# Designing a minibinder against a bacterial synthase

The target is 3,4-dihydroxy-2-butanone 4-phosphate synthase from Haemophilus influenzae.

Target sequence: MNQSILSPFGNTAEERVLNAINAFKNGTGVLVLDDEDRENEGDLIFPAETITPEQMAKLIRYGSGIVCLCITDERCQQLDLPPMVEHNNSVNKTAFTVTIEAAKGVSTGVSAADRVTTIQTAIADNAVLTDLHRPGHVFPLRAANGGVLTRRGHTEASVDLARLAGFKEAGVICEITNDDGTMARAPEIVEFAKKFGYSVLTIEDLVEYRLAHNI

Starting binder: SDLTVEEQKAAAYEFLGGELAEMAVGALRMFRRLLREDGEEDTPEGEAAFAQFARRLLREFNRLLGIDEEQFDQPDKRGELMAYIEEQVAAQ

Predicted complex (target, then binder):
């Protein structure tokens, strides 16, 4: 089922991943579906390095209400971002940190432009913890080291795709919803991608690609 | 412009609360998805983690609103907001 509905975006896992990498390089976004035995939900993903206010506005308008900045554990340590949930062995795998706002260059922190400013502040090469206030309106997620080969999540997929496209190891994700507030599933995600010119792939596609190319 | 100062305050709290309420629903939904990805969504450990996340998230939102914690430290108001948020997450 998923392969036939995804054929407009590539006939094989490799083709879909290469198309997604090229979409990032060309300044467009990618929708990532999770595995078919889950909810078939999709996230719209942009590289953090290149995301524009117009792209952020898409996430805010069509998404679930929060925008997450997916970053490496090393970046979380650089910025001193502790986990939101303090302990629980099962929860150590869920990667929410405290929320963030840029210390400078934003007004309320809520607008698309302000959230992009916060993201650009957080991913700057020389960023330090005092460049950010906490709390804020951007929600960092720590990606597992090893990416989708270690944890098969959209968090890891966004960081992997940004790296494979030649950008900083940081992605911006938001779950896509239907106009009635329900979660968009694969058929609606495919129509959304066609409407806005986004590529589509699955987490499984990315796992297969990385294993086949040993990257 | 057309609103009294008190009406402007009420509108600002309502607007900011509405935006944060939607962010809270989105954040709690994402947290449940992360638990599901880890096989923990329906476990006691997962439910405890969800409750801890929700309480911490509310505290962060209070700070974003500039609400004095003593002012918001009434159990009934906190409980009602939490119940509303959980109900919205369950409805999706």
């Amino acid at each position: 089922m998923n392969q036939s509905i995804l054929s407009p975006f590539g006939n094989t896992a490799e083709e879909r991943v290469l198309n997604a990498i090229n979409a990032f390089k060309n300044g467009t976004g990618v929708l990532v579906l999770d595995d078919e035995d889950r909810e078939n939900e999709g996230d719209l993903i942009f590289p953090a390095e290149t995301i524009t206010p117009e792209q952020m506005a898409k996430l805010i308008r069509y998404g679930s209400g929060i925008v997450c900045l997916c970053i490496t554990d090393e970046r979380c340590q650089q910025l001193d971002l502790p986990p939101m949930v303090e302990h629980n062995n099962s929860v150590n795998k869920t990667a929410f940190t405290v929320t963030i706002e840029a210390a400078k260059g934003v007004s309320t922190g809520v607008s698309a432009a302000d959230r992009v400013t916060t993201i650009q502040t957080a991913i700057a090469d020389n960023a330090v913890l005092t460049d950010l206030h906490r709390p804020g309106h951007v929600f960092p997620l720590r990606a597992a080291n090893g990416g989708v080969l270690t944890r098969r999540g959209h968090t890891e997929a966004s960081v992997d795709l940004a790296r494979l496209a030649g950008f900083k190891e940081a992605g911006v994700i938001c779950e896509i919803t239907n106009d009635d507030g329900t979660m968009a599933r694969a058929p609606e995600i495919v129509e959304f991608a066609k409407k806005f010119g986004y590529s589509v792939l699955t987490i499984e596609d990315l796992v297969e690609y990385r294993l086949a190319h040993n990257i | 412009s057309d609103l009294t100062v008190e009406e402007q305050k009420a509108a600002a709290y309502e607007f900011l609360g509405g935006e944060l309420a939607e962010m809270a629903v989105g954040a709690l939904r994402m947290f449940r998805r992360l638990l599901r990805e880890d096989g923990e969504e329906d476990t006691p450990e997962g439910e405890a983690a969800f409750a801890q996340f929700a309480r911490r998230l509310l505290r962060e939102f209070n700070r974003l609103l500039g609400i004095d914690e003593e002012q918001f430290d009434q159990p009934d108001k906190r409980g009602e907001l939490m119940a509303y948020i959980e109900e919205q997450v369950a409805a999706q």

Every structure and binding outcome here comes from computation, not measurement.

1. Binder Met23 rests against target Ile66 and His137, while binder Arg63 and Leu64 cover the target's Pro135–His137 loop. Would M23E+R63W+L64T help or hurt the interaction? It is predicted to hurt badly. No reliable binding arrangement emerges, so there are no new contacts to read. Putting polar groups in place of two greasy side chains is a plausible cause.

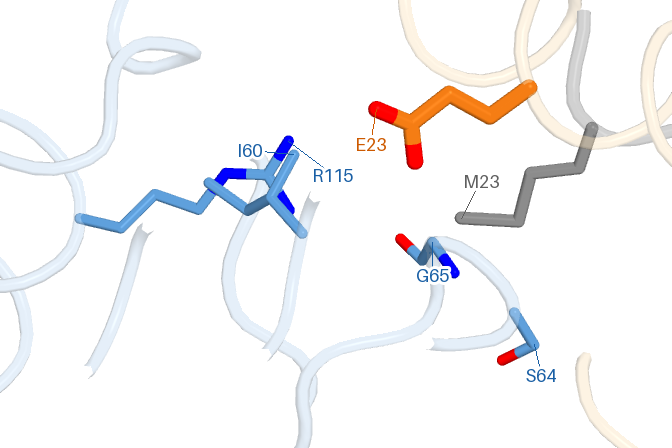
M23E near target Ile60, Ser64, Gly65 and Arg115, with the old binder overlaid on the new pose (old side chain gray, new orange, target blue). In every panel, a dashed line is a polar contact in that particular model; only those that persist from model to model count as bonds in the text.

2. Binder Glu40 has no regular partner, Gln52 touches target Val85, and binder Glu60 hydrogen-bonds to target Thr99. If E40T+Q52N+E60F were built, would it beat the incumbent, our best design so far? Probably not; it is predicted to fall far short. Its placement on the target is uncertain. Phenylalanine cannot make glutamate's hydrogen bonds, though either of the other substitutions could also be responsible.

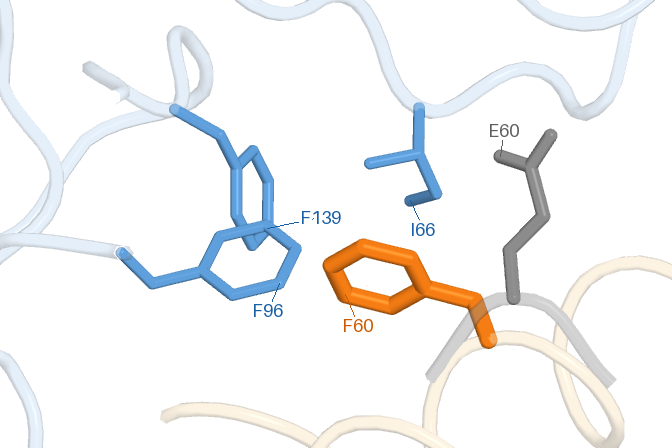
E60F in overlay, with target Ile66, Phe96 and Phe139.

3. Binder Met30, on the first helix, lies against target Phe96 and Glu175. Tighter or looser binding after M30R? Tighter, by prediction, and this candidate becomes the incumbent. Arginine keeps those neighbors, reaches target Ile173 and forms a salt bridge with target Asp43. It probably suits this site because its long stem packs much as methionine does, while its positive tip complements the nearby acids.

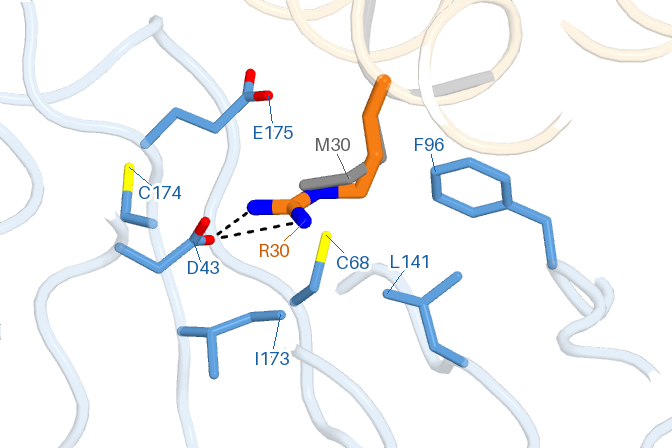
M30R among target Asp43, Phe96, Ile173 and Glu175.

4. Binder Glu60 bonds to target Thr99, and binder Leu64 sits on the target's Pro135 loop; Glu80 and Glu86, on the binder's third helix, make no lasting contact. Does E60W+L64M+E80A+E86R improve recognition? No, predicted recognition worsens sharply. Without a trustworthy model of the complex, contacts cannot tell us which substitution matters.

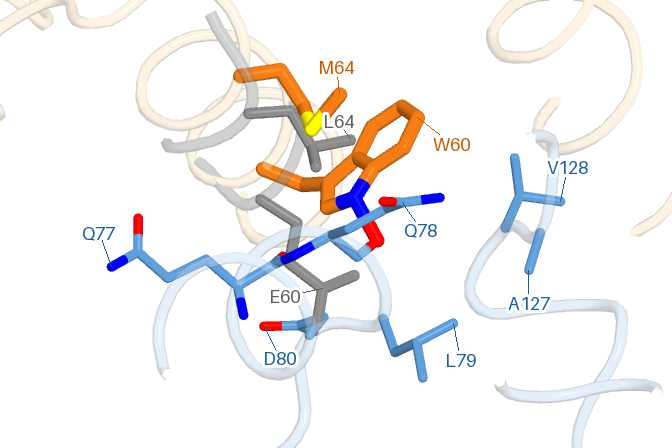
E60W and L64M in overlay, with target Gln77 to Asp80, Ala127 and Val128.

5. Binder Met23 now nestles among target Ile66, His137 and Phe139. Would M23W help or hurt? The prediction is that it hurts greatly. Tryptophan retains these partners and adds target Arg115, but along the helix binder Ala27 loses target Phe139 and binder Leu34 loses target Thr94. The rigid ring may be too bulky for a space that flexible methionine fits, nudging the helix out of place.

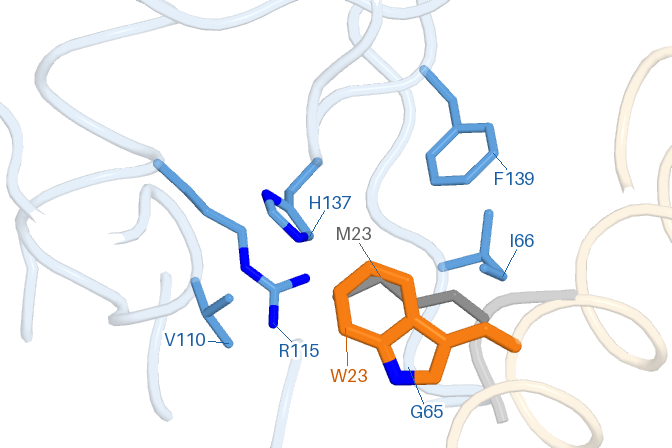
M23W beside target Ile66, Arg115, His137 and Phe139.

6. Binder Gln52 touches target Val85, binder Glu60 bonds to target Thr99, and binder Lys77 has no consistent partner. Would a Q52E+E60W+K77L candidate outbind the incumbent? Probably not; it is expected to bind less well. Trp60 hydrogen-bonds to target Thr99 and the Gly136 backbone and meets target Phe139, yet binder Met23 and Ala27 both lose target Ile66. A good local fit may be costing contact on the neighboring helix.

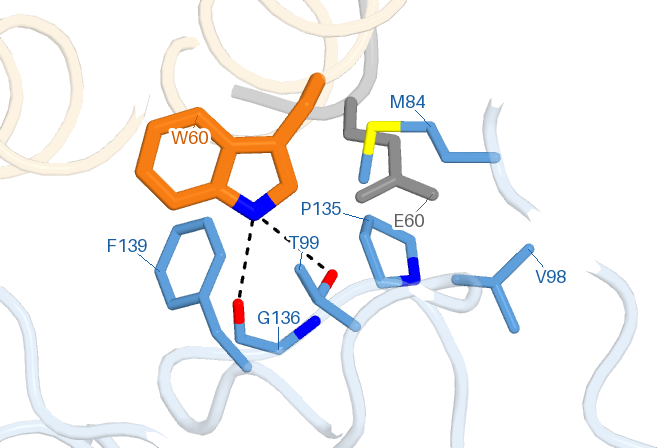
E60W with target Thr99, Pro135, Gly136 and Phe139.

7. Binder Glu37 leans on target Arg38 and forms a salt bridge with target Arg151. Tighter or looser after E37D? Neither, really, in the prediction, so glutamate stays. Aspartate forms salt bridges with both arginines, while some binder packing against target Ile66 disappears. Either acid seems adequate for this positive patch.

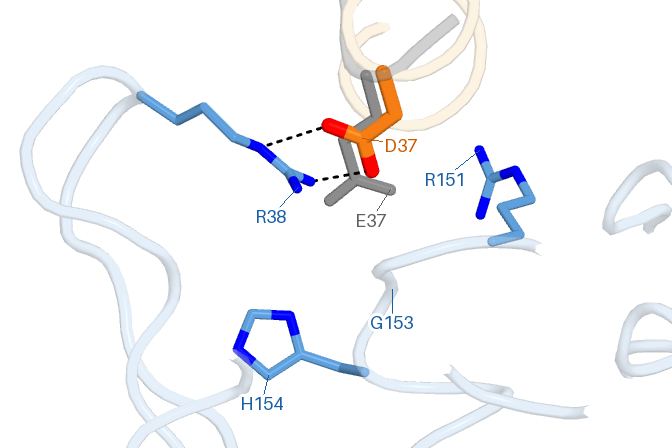
E37D near target Arg38, Arg151 and His154.

8. Binder Arg30 and Arg36 pair with target Asp43 and Glu41, respectively. Binder Ala49 touches target His87, and binder Phe53 fits against target Met84, Val85 and Phe96. Does R30K+R36Y+A49H+F53H confer better recognition? No, computed recognition is far poorer, and the binder finds no dependable position. Removing a positive charge and making a hydrophobic contact more polar could both contribute, but their effects cannot be separated.

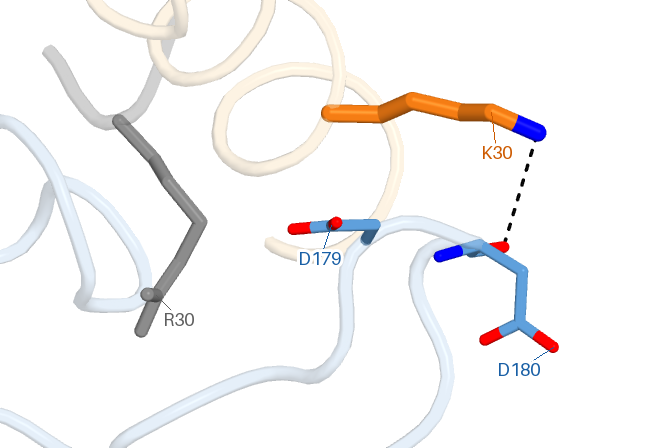
R30K in overlay, with target Asp179 and Asp180.

9. Binder Leu64 lies across target Pro135, Gly136 and His137. Would L64M alone help or hurt? Neither, really: predicted binding is about level, and the incumbent stands. Methionine covers the same residues, suggesting that this loop accepts either hydrophobic side chain. By itself, then, it does not account for candidate 4.

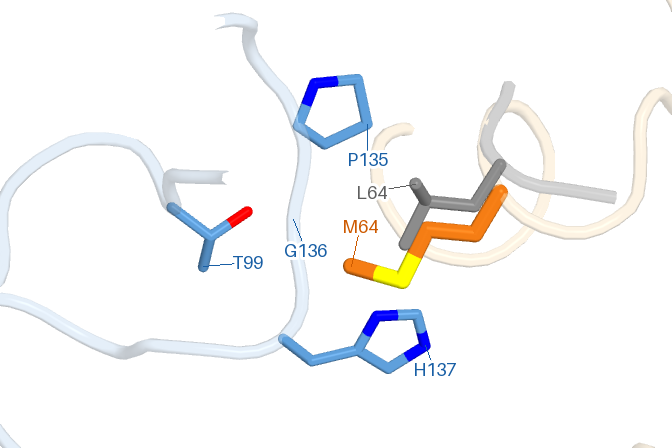
L64M against target Thr99, Pro135, Gly136 and His137.

10. On the binder's second helix, Leu57 grazes target Met84 and Phe139, Leu64 covers the target's Pro135 loop, and Asp68 and Gln71 lack steady partners. If built, would L57M+L64M+D68H+Q71M beat the incumbent? Most likely, yes; predicted binding improves, and all four substitutions carry forward. His68 and Met71 both reach target Thr108, as does binder Leu16, while positions 57 and 64 gain no contacts. The benefit plausibly comes from extending the interface with less polar side chains, though no single substitution can claim it.

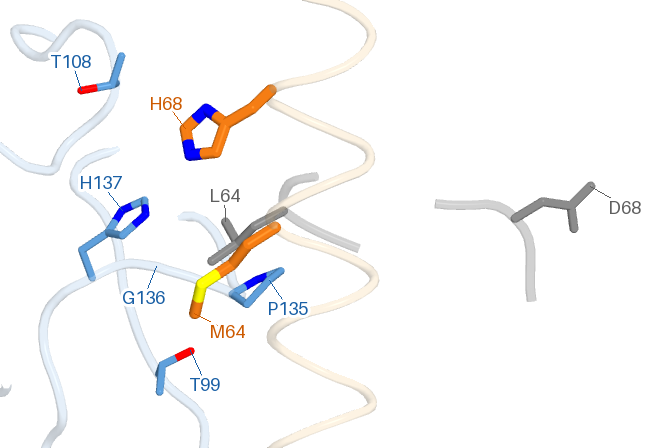
L64M and D68H with target Thr108 and Pro135 to His137.

11. Glu40, in a binder loop, only brushes target Asn89. Tighter or looser binding after E40Q? Much looser, according to the prediction, with no convincing placement on the target. So faint a contact does not explain the result. The negative charge may matter at longer range or for the loop's shape, which would also fit candidate 2, where it is likewise removed.

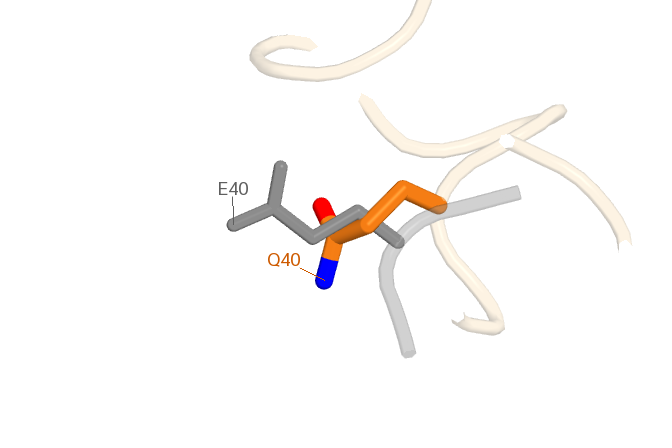
E40Q in overlay, with no target residue near enough to draw.

12. Binder Ala27 touches target Ile66, binder Arg30 pairs with target Asp43, and binder His68 and Met71 rest on target Thr108. Does A27V+R30K+H68Y+M71S improve recognition? No, modelled recognition worsens. Val27 adds contact with target Phe96 and Phe139, and Tyr68 hydrogen-bonds to target His137, but Ser71 lets go of the target. Lys30 pairs with target Glu175 instead of Asp43, which binder Arg33 also loses. The losses at Asp43 and Thr108 may outweigh the gains.

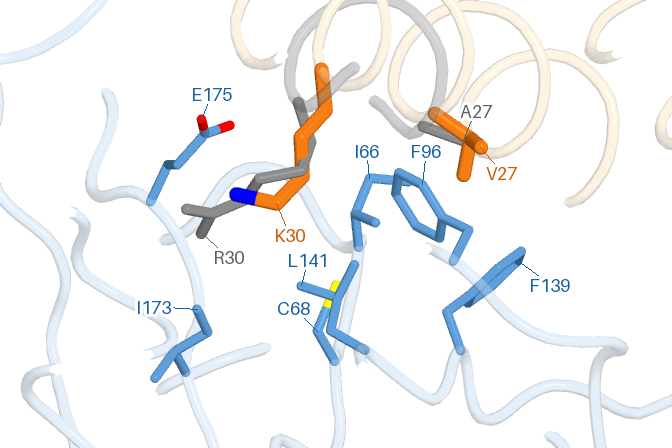
R30K and A27V among target Ile66, Cys68, Phe96, Phe139 and Glu175.

13. Binder Gln52 lies against target Val85. Would Q52E on its own help or hurt? Neither, really; predicted binding hardly moves, and the incumbent remains. Glutamate touches the same valine, so the similar shape of these side chains probably counts for more than their charge.

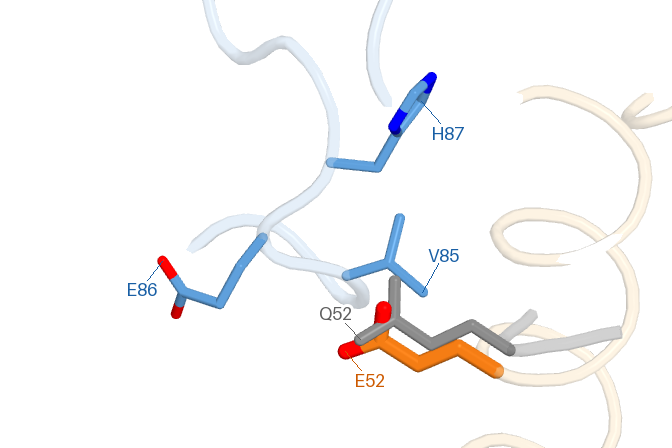
Q52E beside target Val85, Glu86 and His87.

14. Binder Glu45 and Ala49 skim target Asn89 and Val85, respectively, while binder Glu60 bonds to the side chain and backbone of target Thr99. Would E45S+A49M+E60Y outdo the incumbent? Probably not; its predicted binding is far weaker. Ser45 stays peripheral and Met49 gains target His87 and Thr94, but Tyr60, though still against target Met84, Val98 and Pro135, loses Thr99. The missing hydrogen bonds are a likely cost, and crowding by Met49 is another possibility.

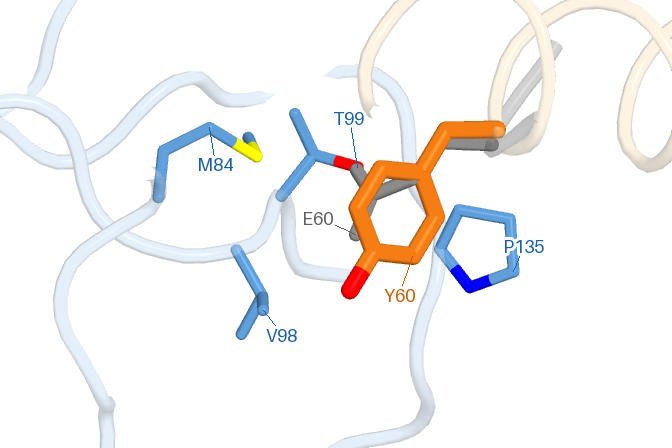
E60Y with target Met84, Val98, Thr99 and Pro135.

15. Binder Ala21 has no regular contact, whereas binder Arg30 and Glu60 engage target Asp43 and Thr99. Tighter or looser after A21Q+R30E+E60W? Far looser is the prediction, and no credible complex forms in the model. The chief suspect is R30E, which would put a negative charge beside target Asp43 and Glu175.

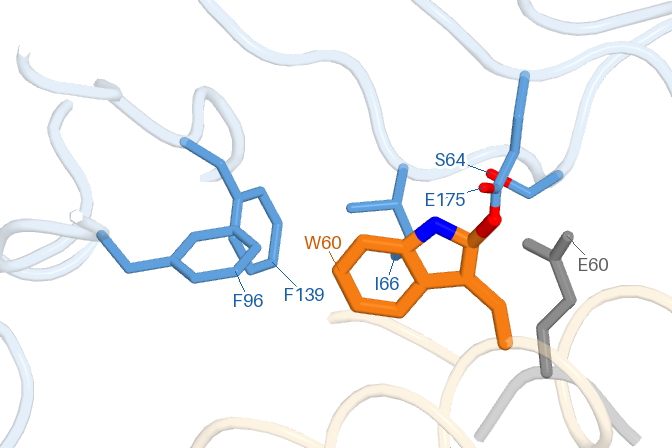
E60W in overlay, with target Ile66, Phe96, Phe139 and Glu175.

16. Binder Gln52 touches target Val85, binder Leu58 has no lasting target contact, and binder Glu60 holds target Thr99. Does Q52E+L58R+E60W improve recognition? Yes, predicted recognition improves slightly, making this the incumbent. Glu52 keeps the valine, and Arg58 finds no steady partner. Trp60 bonds to target Thr99 and the Gly136 backbone and lies against target Phe139, while the binder's third helix gains target Ser107 and Thr108. Tryptophan makes the same contacts in candidate 6, so it cannot simply take the credit. The difference may lie in Arg58, the retained Lys77 or the substitutions inherited from candidate 10.

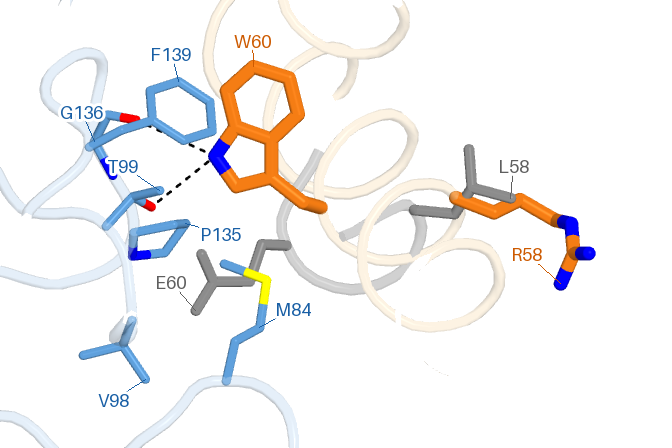
E60W and L58R, with target Thr99, Pro135, Gly136 and Phe139.

17. Binder Arg30 pairs with target Asp43, and binder Trp60, Arg63 and His68 meet target Thr99, Pro135 and His137, respectively. Would R30E+W60E+R63E+H68Y help or hurt? It is expected to hurt severely, leaving the binder's position unresolved. Glutamate at position 60 works in earlier incumbents, so suspicion falls more on the charge reversals, especially R30E, which candidate 15 shares.

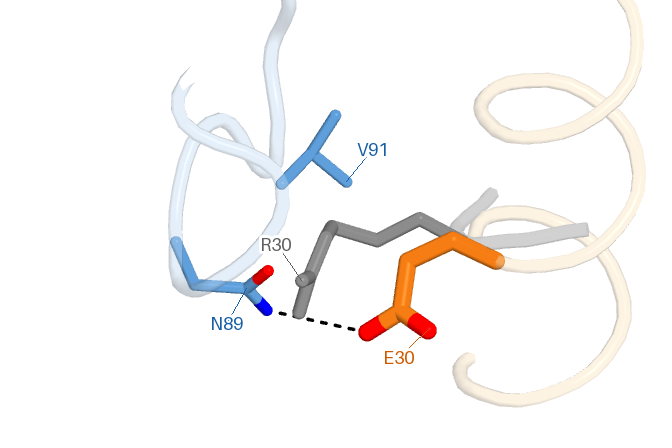
R30E in overlay, with target Asn89 and Val91.

The best design overall is candidate 16, predicted to bind far better than the starting binder and modelled with a confident interface. It carries M30R+Q52E+L57M+L58R+E60W+L64M+D68H+Q71M.

Final binder: SDLTVEEQKAAAYEFLGGELAEMAVGALRRFRRLLREDGEEDTPEGEAAFAEFARRMRRWFNRMLGIHEEMFDQPDKRGELMAYIEEQVAAQ

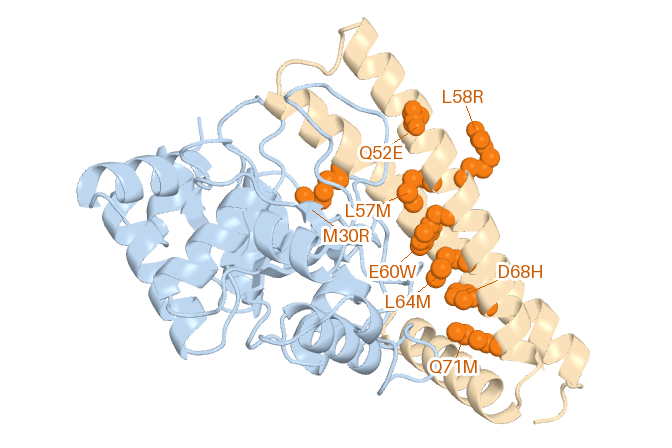
The whole final complex, with the target pale blue, the binder pale orange and side chains that differ from the start as orange spheres.

What, then, does this target want? On the binder's first helix, the predictions favor matched charges: Arg30 and Arg33 facing the target's acidic patch of Glu41, Asp43 and Glu175, and acids at binder positions 37 and 38 facing target Arg151. Arg30 is the only gain traced to a single substitution. Hydrophobic side chains lie alongside, with binder Phe31, Leu34 and Phe53 around target Phe96, and binder Met23 and Met57 against target Phe139.

On the second helix, the predictions favor a side chain at position 60 that hydrogen-bonds to target Thr99, either glutamate or, in a suitable background, tryptophan. Position 64 takes leucine or methionine, and position 52 glutamine or glutamate. Binder His68 and Met71, together with the third helix, extend the interface over target His137 and Thr108.

The predictions argue against tryptophan at binder position 23 and against neutralizing Glu40, which in the final model hydrogen-bonds to target Asn92. Less directly, because these substitutions come with others, they also disfavor glutamate or lysine at position 30, phenylalanine or tyrosine at 60, and polar replacements at the hydrophobic positions 23, 53 and 64.